Side-chain changes in a minibinder against Hyphomicrobiales ACR

The surface that this minibinder covers on ACR, a protein from Hyphomicrobiales, takes in a hydrophobic helix near the N-terminus, several beta strands, and loops that mix nonpolar and charged side chains. All structures and outcomes here come from computer prediction, with nothing measured at the bench.

The target sequence is: MKRTFGNWKMLAAAFLLLFGGLAVAQTEITFETSRLTLHTATGDHEIVVELAETEQQRQRGLMYRTELAPDHGMIFDLGQPRTASMWMANTLIPLDMVFIRTDGSVAGYYEQAEPGSKRVIASREPVKYVLELAGGQAQAYGLKPGDTVTGPALKQ

The 90-residue binder starts as: MSPMREESEIVEYFVEKGLDPISRIFSYTKKEVKERLEIAKEIREELGEDNEDINKLIRYLELLLKIMENPDLFLEGDENEEVKRKYKFD

In silico complex, binder last:
């Protein structure tokens, strides 16, 4: 009896180690907006972004969205450089995932992440931001690793 | 099996047990992963060396450290051709 009950508490703790925690109550989560510019070989591209700055905002991300405009996105602020692991759980639209260093340079991006996929996509190095765009938009902007991102959303 | 495929399979294992993710993003430092790994090993002492759940969690944390120390590992192997094609980096 005591051993069985303790095992469930320890499994819940182990799950929190892997996934960062459980949301006990879902309140309405809102996102402020800002802007950023992608500086690519095809020019400067201004994007309106929603800000994921709190733990709850980052946990929700773009889950349950049914659309994302081509010049819109979400930027995840990790606070300090960290390895970011992303996936597409509860995500209904394809996304491009752009990993951005503290200095605003693009470390890399993953294109056309599949809706609903449980594949973990990790940054190859610590990054401070992840920018999510509608699937295909990174290529449409001509984005390349090493390109720069600037604007008030990066709090530079 | 490549580290990225093994990582994804471990995540799928936990999802199938009803531990659905409540987060789009996990972000860790190497220090944080090492601390979590030590805690997971202590939990294994309580649960038993044959506990599949805790062994999978420990293996996941070990894979994270391996990738952090050797970032090119997630691109190795034929099964990662889609990731190689879709992932652009310096």
């Amino acid at each position: 009896m005591k051993r069985t009950f303790g095992n469930w508490k320890m499994l819940a703790a182990a799950f929190l180690l892997l996934f960062g925690g459980l949301a006990v109550a879902q309140t309405e989560i809102t996102f402020e907006t800002s802007r950023l510019t992608l500086h690519t070989a095809t020019g400067d591209h201004e994007i309106v972004v929603e800000l994921a700055e709190t733990e709850q905002q980052r946990q929700r991300g773009l889950m349950y969205r049914t659309e994302l405009a081509p010049d819109h996105g979400m930027i995840f602020d990790l606070g300090q450089p960290r390895t970011a692991s992303m996936w597409m759980a509860n995500t209904l639209i394809p996304l491009d995932m752009v990993f951005i260093r503290t200095d605003g340079s693009v470390a890399g991006y993953y294109e056309q992440a599949e809706p609903g996929s449980k594949r973990v996509i990790a940054s190859r190095e610590p990054v401070k931001y992840v920018l999510e765009l509608a699937g295909g938009q990174a290529q449409a902007y001509g984005l390349k690793p090493g390109d720069t991102v600037t604007g008030p959303a990066l709090k530079q | 099996m490549s580290p990225m495929r093994e990582e994804s399979e471990i995540v799928e294992y936990f999802v199938e047990k009803g531990l659905d993710p409540i987060s789009r993003i996990f972000s860790y430092t190497k220090k944080e992963v090492k601390e979590r790994l030590e805690i997971a090993k202590e939990i294994r002492e309580e649960l038993g060396e044959d506990n599949e759940d805790i062994n999978k969690l420990i293996r996941y944390l070990e894979l994270l450290l391996k990738i952090m120390e050797n970032p090119d590992l997630f691109l190795e192997g034929d099964e990662n051709e889609e990731v190689k094609r879709k992932y652009k980096f310096d």

Each mutant is made from the best design so far and compared with it. Mutations are always in the binder, and they carry forward only where stated.

The first mutant, Y87W, enlarges an aromatic loop residue. The starting design has no reliable placement on ACR, so the tyrosine's partners are unknown. The mutant scores about level with the start, and its placement is also uncertain.

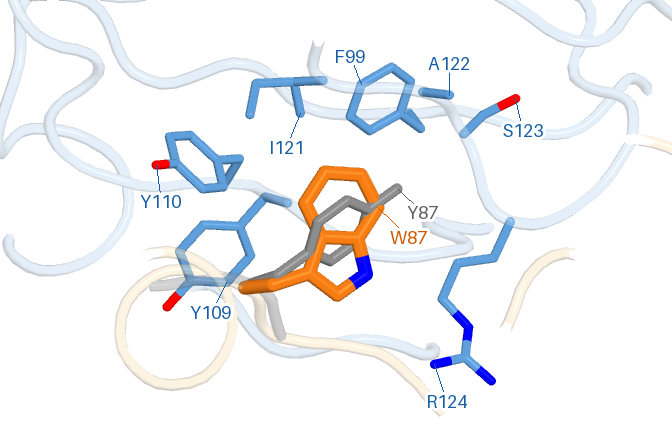
Y87W is shown with the old side chain in gray, the new one in orange, and target residues, including Y110, I121 and R124, in blue. These views use one predicted model apiece and draw its polar contacts as dashes; only those that persist from model to model count as bonds in the text.

E32V replaces a glutamate in helix 2, also without assignable contacts, with a small branched side chain. It scores below the start and remains poorly placed. Valine's low helix propensity could contribute, as could the lost charge.

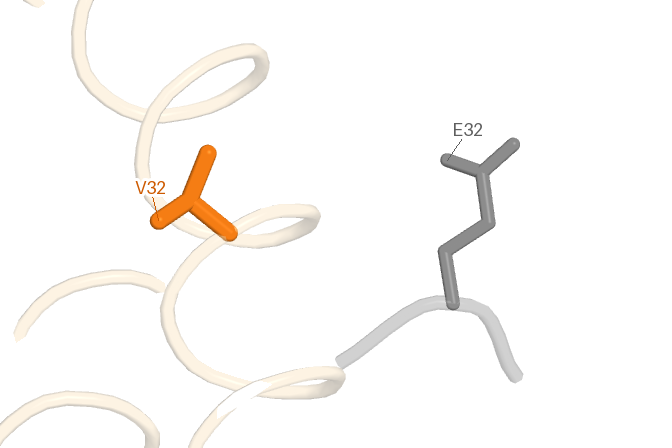
E32V is shown with the old binder laid onto the new pose and no target residue close enough to draw.

E32L puts leucine at the same position. This mutant also scores below the start, again with no dependable contacts. Since leucine suits helices well, loss of the carboxylate is the simpler explanation for both results.

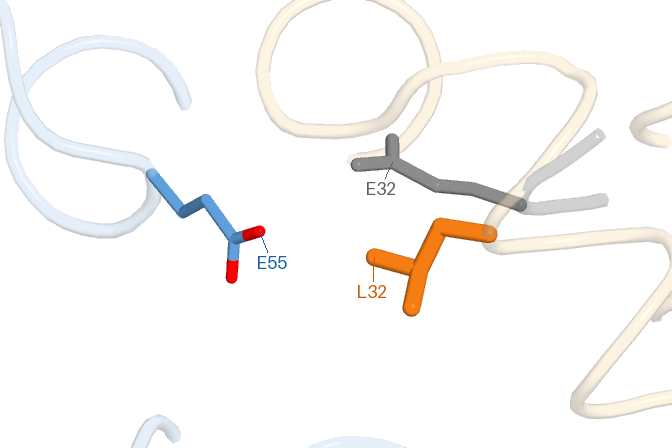
E32L is shown near target E55, with the old binder laid onto the new pose.

The next mutant combines E7I in helix 1, I22L in a loop and F74I in helix 4, all at positions with unknown partners. It scores far above the start and becomes the best design so far. The binder now has a defined position: I7 rests against target V120, L22 against target A23 and V24, and I74 against target A122 and R124. Better-fitting nonpolar contacts probably help, but no single mutation can take the credit.

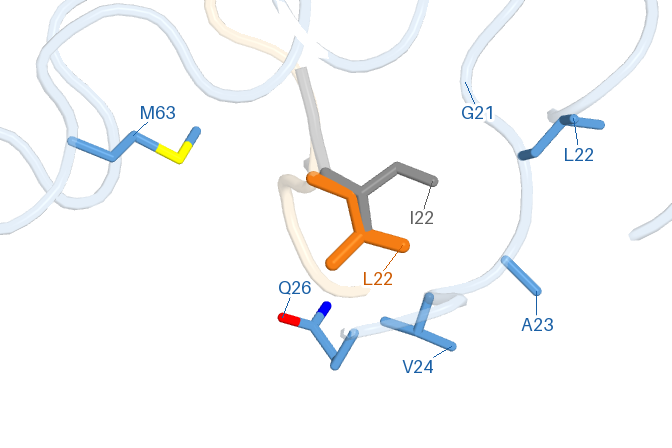
I22L is shown with target residues including A23, V24 and M63.

I39M lengthens a helix 2 residue that only grazes target L17. The result is about level with the best design so far. Methionine lies more fully against L17, and binder L47 meets target N7, but binder I25 leaves target F76. These gains and losses may cancel.

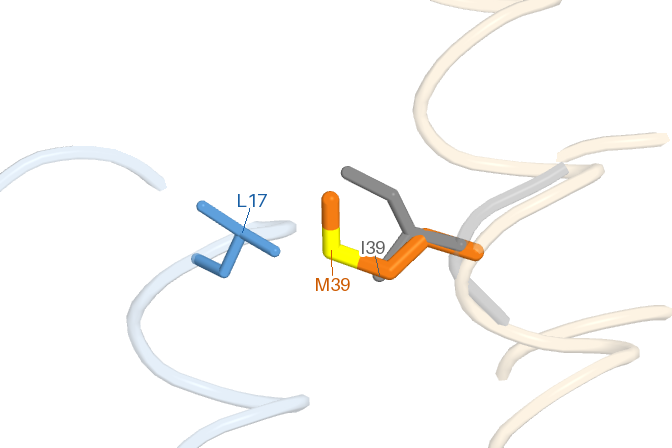
I39M is shown beside target L17.

M68S, K88Q and D90H come together. Beforehand, binder M68 touches target T83, K88 forms a salt bridge with target E111, and D90 lies against target P145. The mutant scores below the best design so far. Q88 keeps a backbone hydrogen bond to target Y109 but loses the salt bridge, S68 and H90 make only glancing contact, and bonds along the binder's strand rearrange. The lost charge pair and looser packing are both plausible causes.

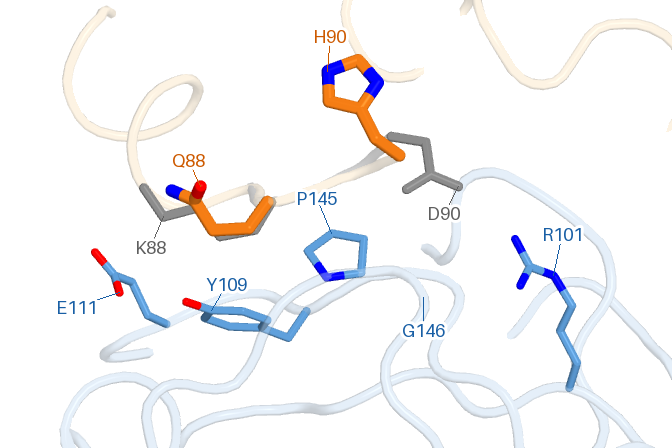
K88Q and D90H are shown with target residues including Y109, E111 and P145.

In helix 3, L57S replaces a leucine that sits against target A14 and L18. The two designs score about the same. Serine only skims the target helix, while binder K17 picks up target L11 and binder K88 loses its packing against target E111. The leucine's bulk seems dispensable in this setting.

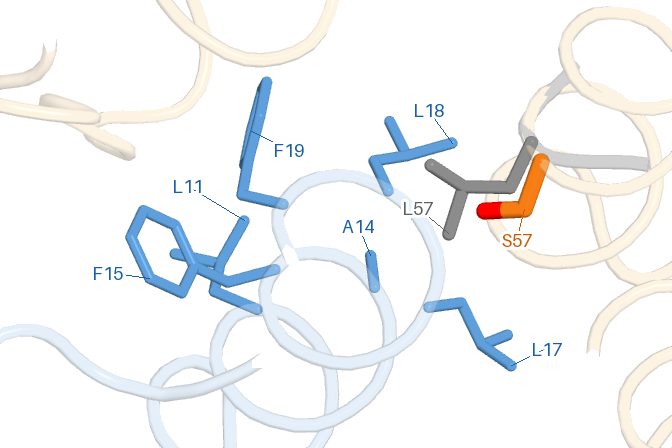
L57S is shown with target residues including A14, L17 and L18.

L22N puts a polar amide where leucine contacts target A23 and V24. This mutant scores far below the best design so far and can no longer be placed reliably. The two side chains are similar in size, which suggests that hydrophobic character is what this position needs.

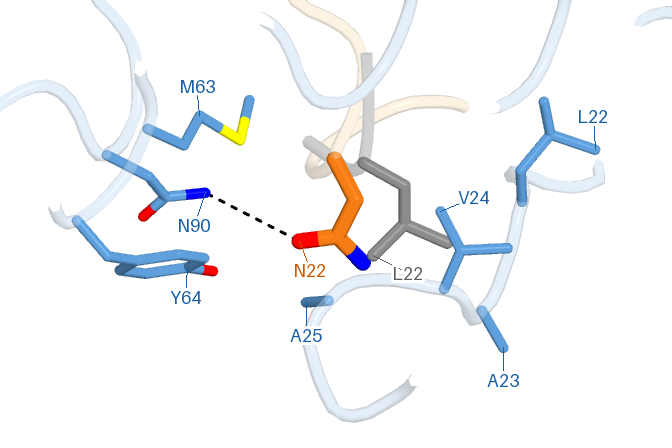
L22N is shown with target residues including A23, V24 and M63.

Y28T alters the binder's strand, where tyrosine donates a hydrogen bond to, or accepts one from, the backbone of target L18 and pairs its own backbone with target T83. The mutant scores above the best design so far and is carried forward. Threonine keeps the T83 pairing and gives up the L18 bond, while binder S27 gains a hydrogen bond to target R82 and binder I43 reaches target F5. A smaller, strand-favoring residue may let the neighboring parts settle closer.

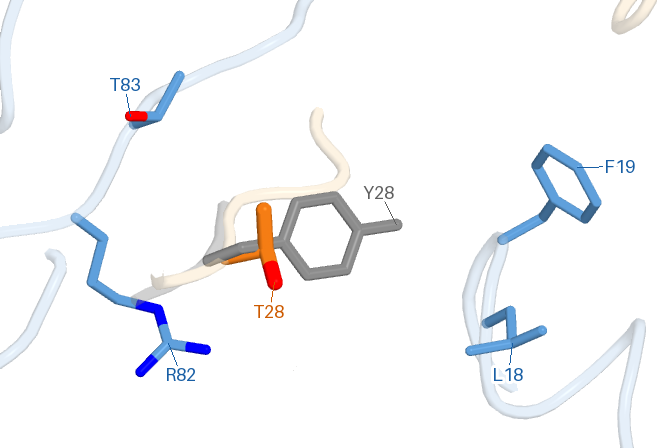
Y28T is shown with target L18, F19, R82 and T83.

R36E, E46M and L64P change helices 2 and 3. Binder R36 sits near the like-charged target R82, E46 brushes target R3, T4 and F5, and L64 lightly touches target S85. The combination scores far below the best design so far, with no trustworthy placement. Proline may disrupt helix 3 and mask any benefit from relieving charge repulsion, though the effects cannot be separated.

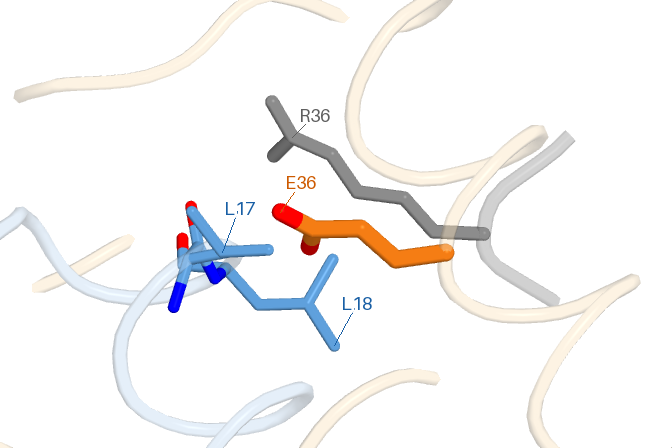
R36E is shown near target L17 and L18, with the mutant laid onto the earlier design's pose.

S8M, V11M and F14A all fall in helix 1. Binder S8 touches target R119 and hydrogen-bonds to the backbone of target V120, while V11 and F14 rest on target W87 and F15, respectively. This mutant scores far below the best design so far, and its position on ACR becomes uncertain. Losing the serine hydroxyl or crowding a close-fitting face with methionines could explain it, and the alanine may also leave a gap.

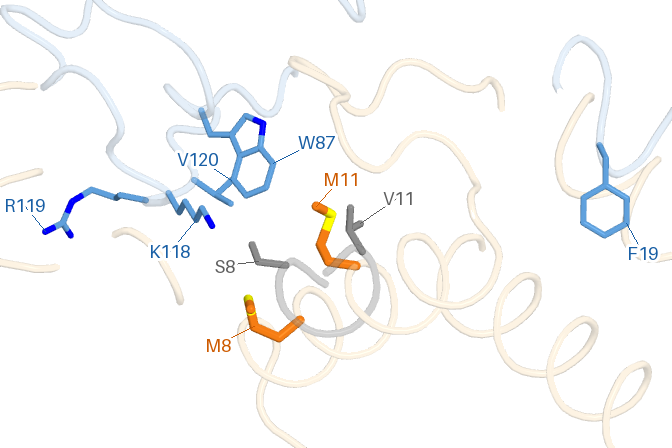
S8M and V11M are shown with target residues including W87, R119 and V120.

R24Y replaces a loop arginine that forms a salt bridge with target E132, lies against target M63 and hydrogen-bonds to the backbone of target W87. Its own backbone pairs with target Q59 and W87. The mutant scores far below the best design so far. Tyrosine keeps the backbone pairing, touches more of the target, including R60, G61 and F76, and hydrogen-bonds to E132. However, the salt bridge is gone, and binder M4, F26 and S27 lose contacts. Extra packing apparently cannot replace a well-placed charge.

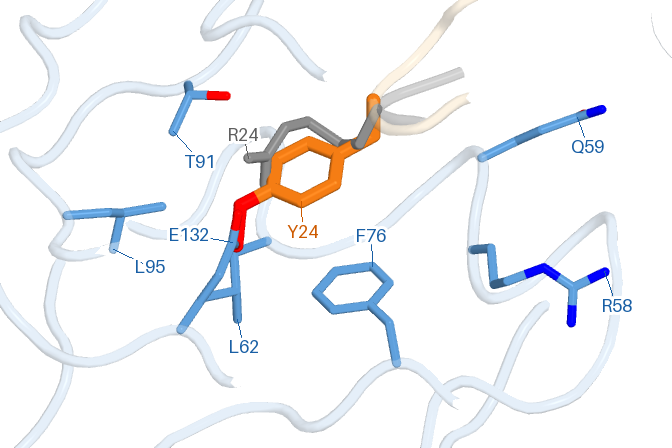
R24Y is shown with target residues including Q59, F76 and E132.

P71K changes a helix 4 proline that lies against target R124. It scores far below the best design so far, leaving no reliable contacts to inspect. Lysine may be repelled by the arginine, and proline's rigidity may also have helped to position the helix.

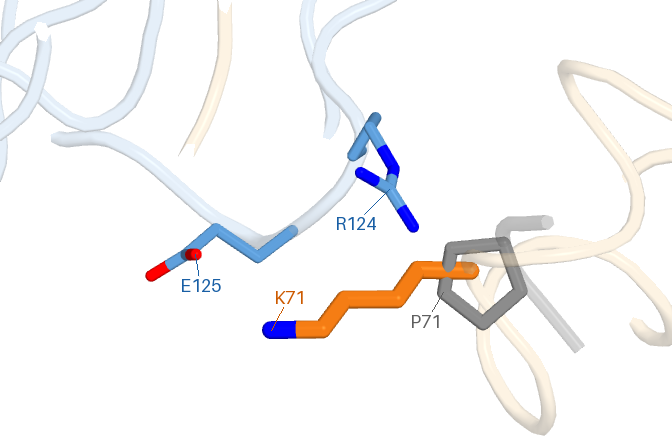
P71K is shown with target R124 and E125.

F14L trims the helix 1 residue that contacts target F15. The mutant scores far above the best design so far and takes its place. Leucine itself only grazes target F19. Elsewhere, binder E12 meets target W87 as binder P21 leaves it, binder L22 contacts target M63, and binder R36 hydrogen-bonds to the backbone of target L18. Leucine's own contacts do not explain the gain, which may come from a reseating of the wider interface.

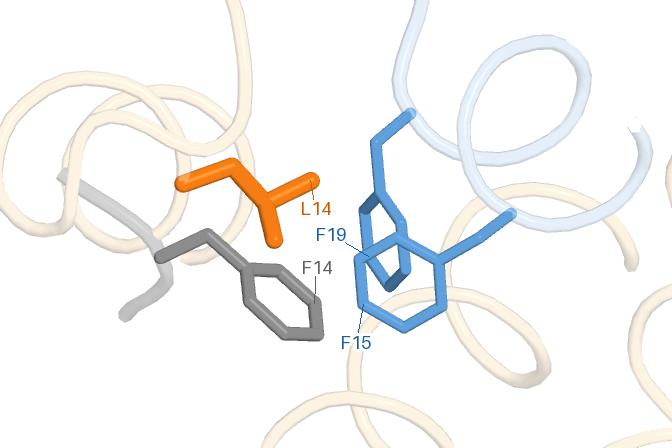
F14L is shown with target F15 and F19.

V83I adds a carbon to a helix 5 residue that rests against target R119. It scores about even with the best design so far and is not kept. Isoleucine makes only light contact with target Y110 and R119, so the added bulk appears to offer little.

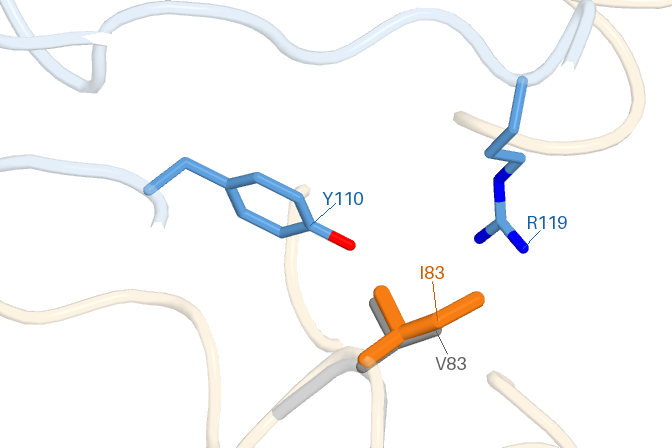
V83I is shown with target Y110 and R119.

The best design overall carries E7I, F14L, I22L, Y28T and F74I. It scores far above the start, and its interface is predicted with confidence.

Its sequence is: MSPMREISEIVEYLVEKGLDPLSRIFSTTKKEVKERLEIAKEIREELGEDNEDINKLIRYLELLLKIMENPDLILEGDENEEVKRKYKFD

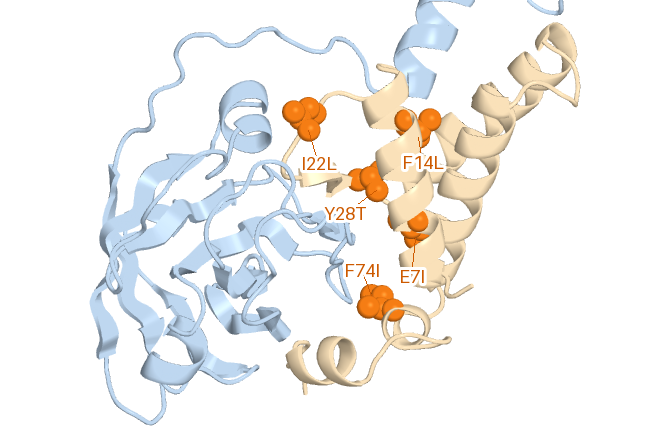
The final complex is shown with the target in pale blue, the binder in pale orange, and side chains that differ from the start as orange spheres.

The predictions favor a binder whose residues 24 to 28 form backbone hydrogen bonds with target T83, S85 and W87. In and beside this segment, single mutations support leucine at 22 against target M63, arginine at 24 paired with target E132, and threonine over tyrosine at 28. They also favor leucine over phenylalanine at 14, and glutamate at 32, which pairs with target R82 in the final model.

Around this core, the favored design sets isoleucines at 7 and 74 against target V120 and A122, keeps compact residues at 8 and 11, and offers lysine at 88 to target E111, although these positions were tested only in groups. For predicted binding, the changes to avoid are a polar residue at 22, loss of charge at 24 or 32, lysine in place of the proline at 71 beside target R124, and probably proline within helix 3.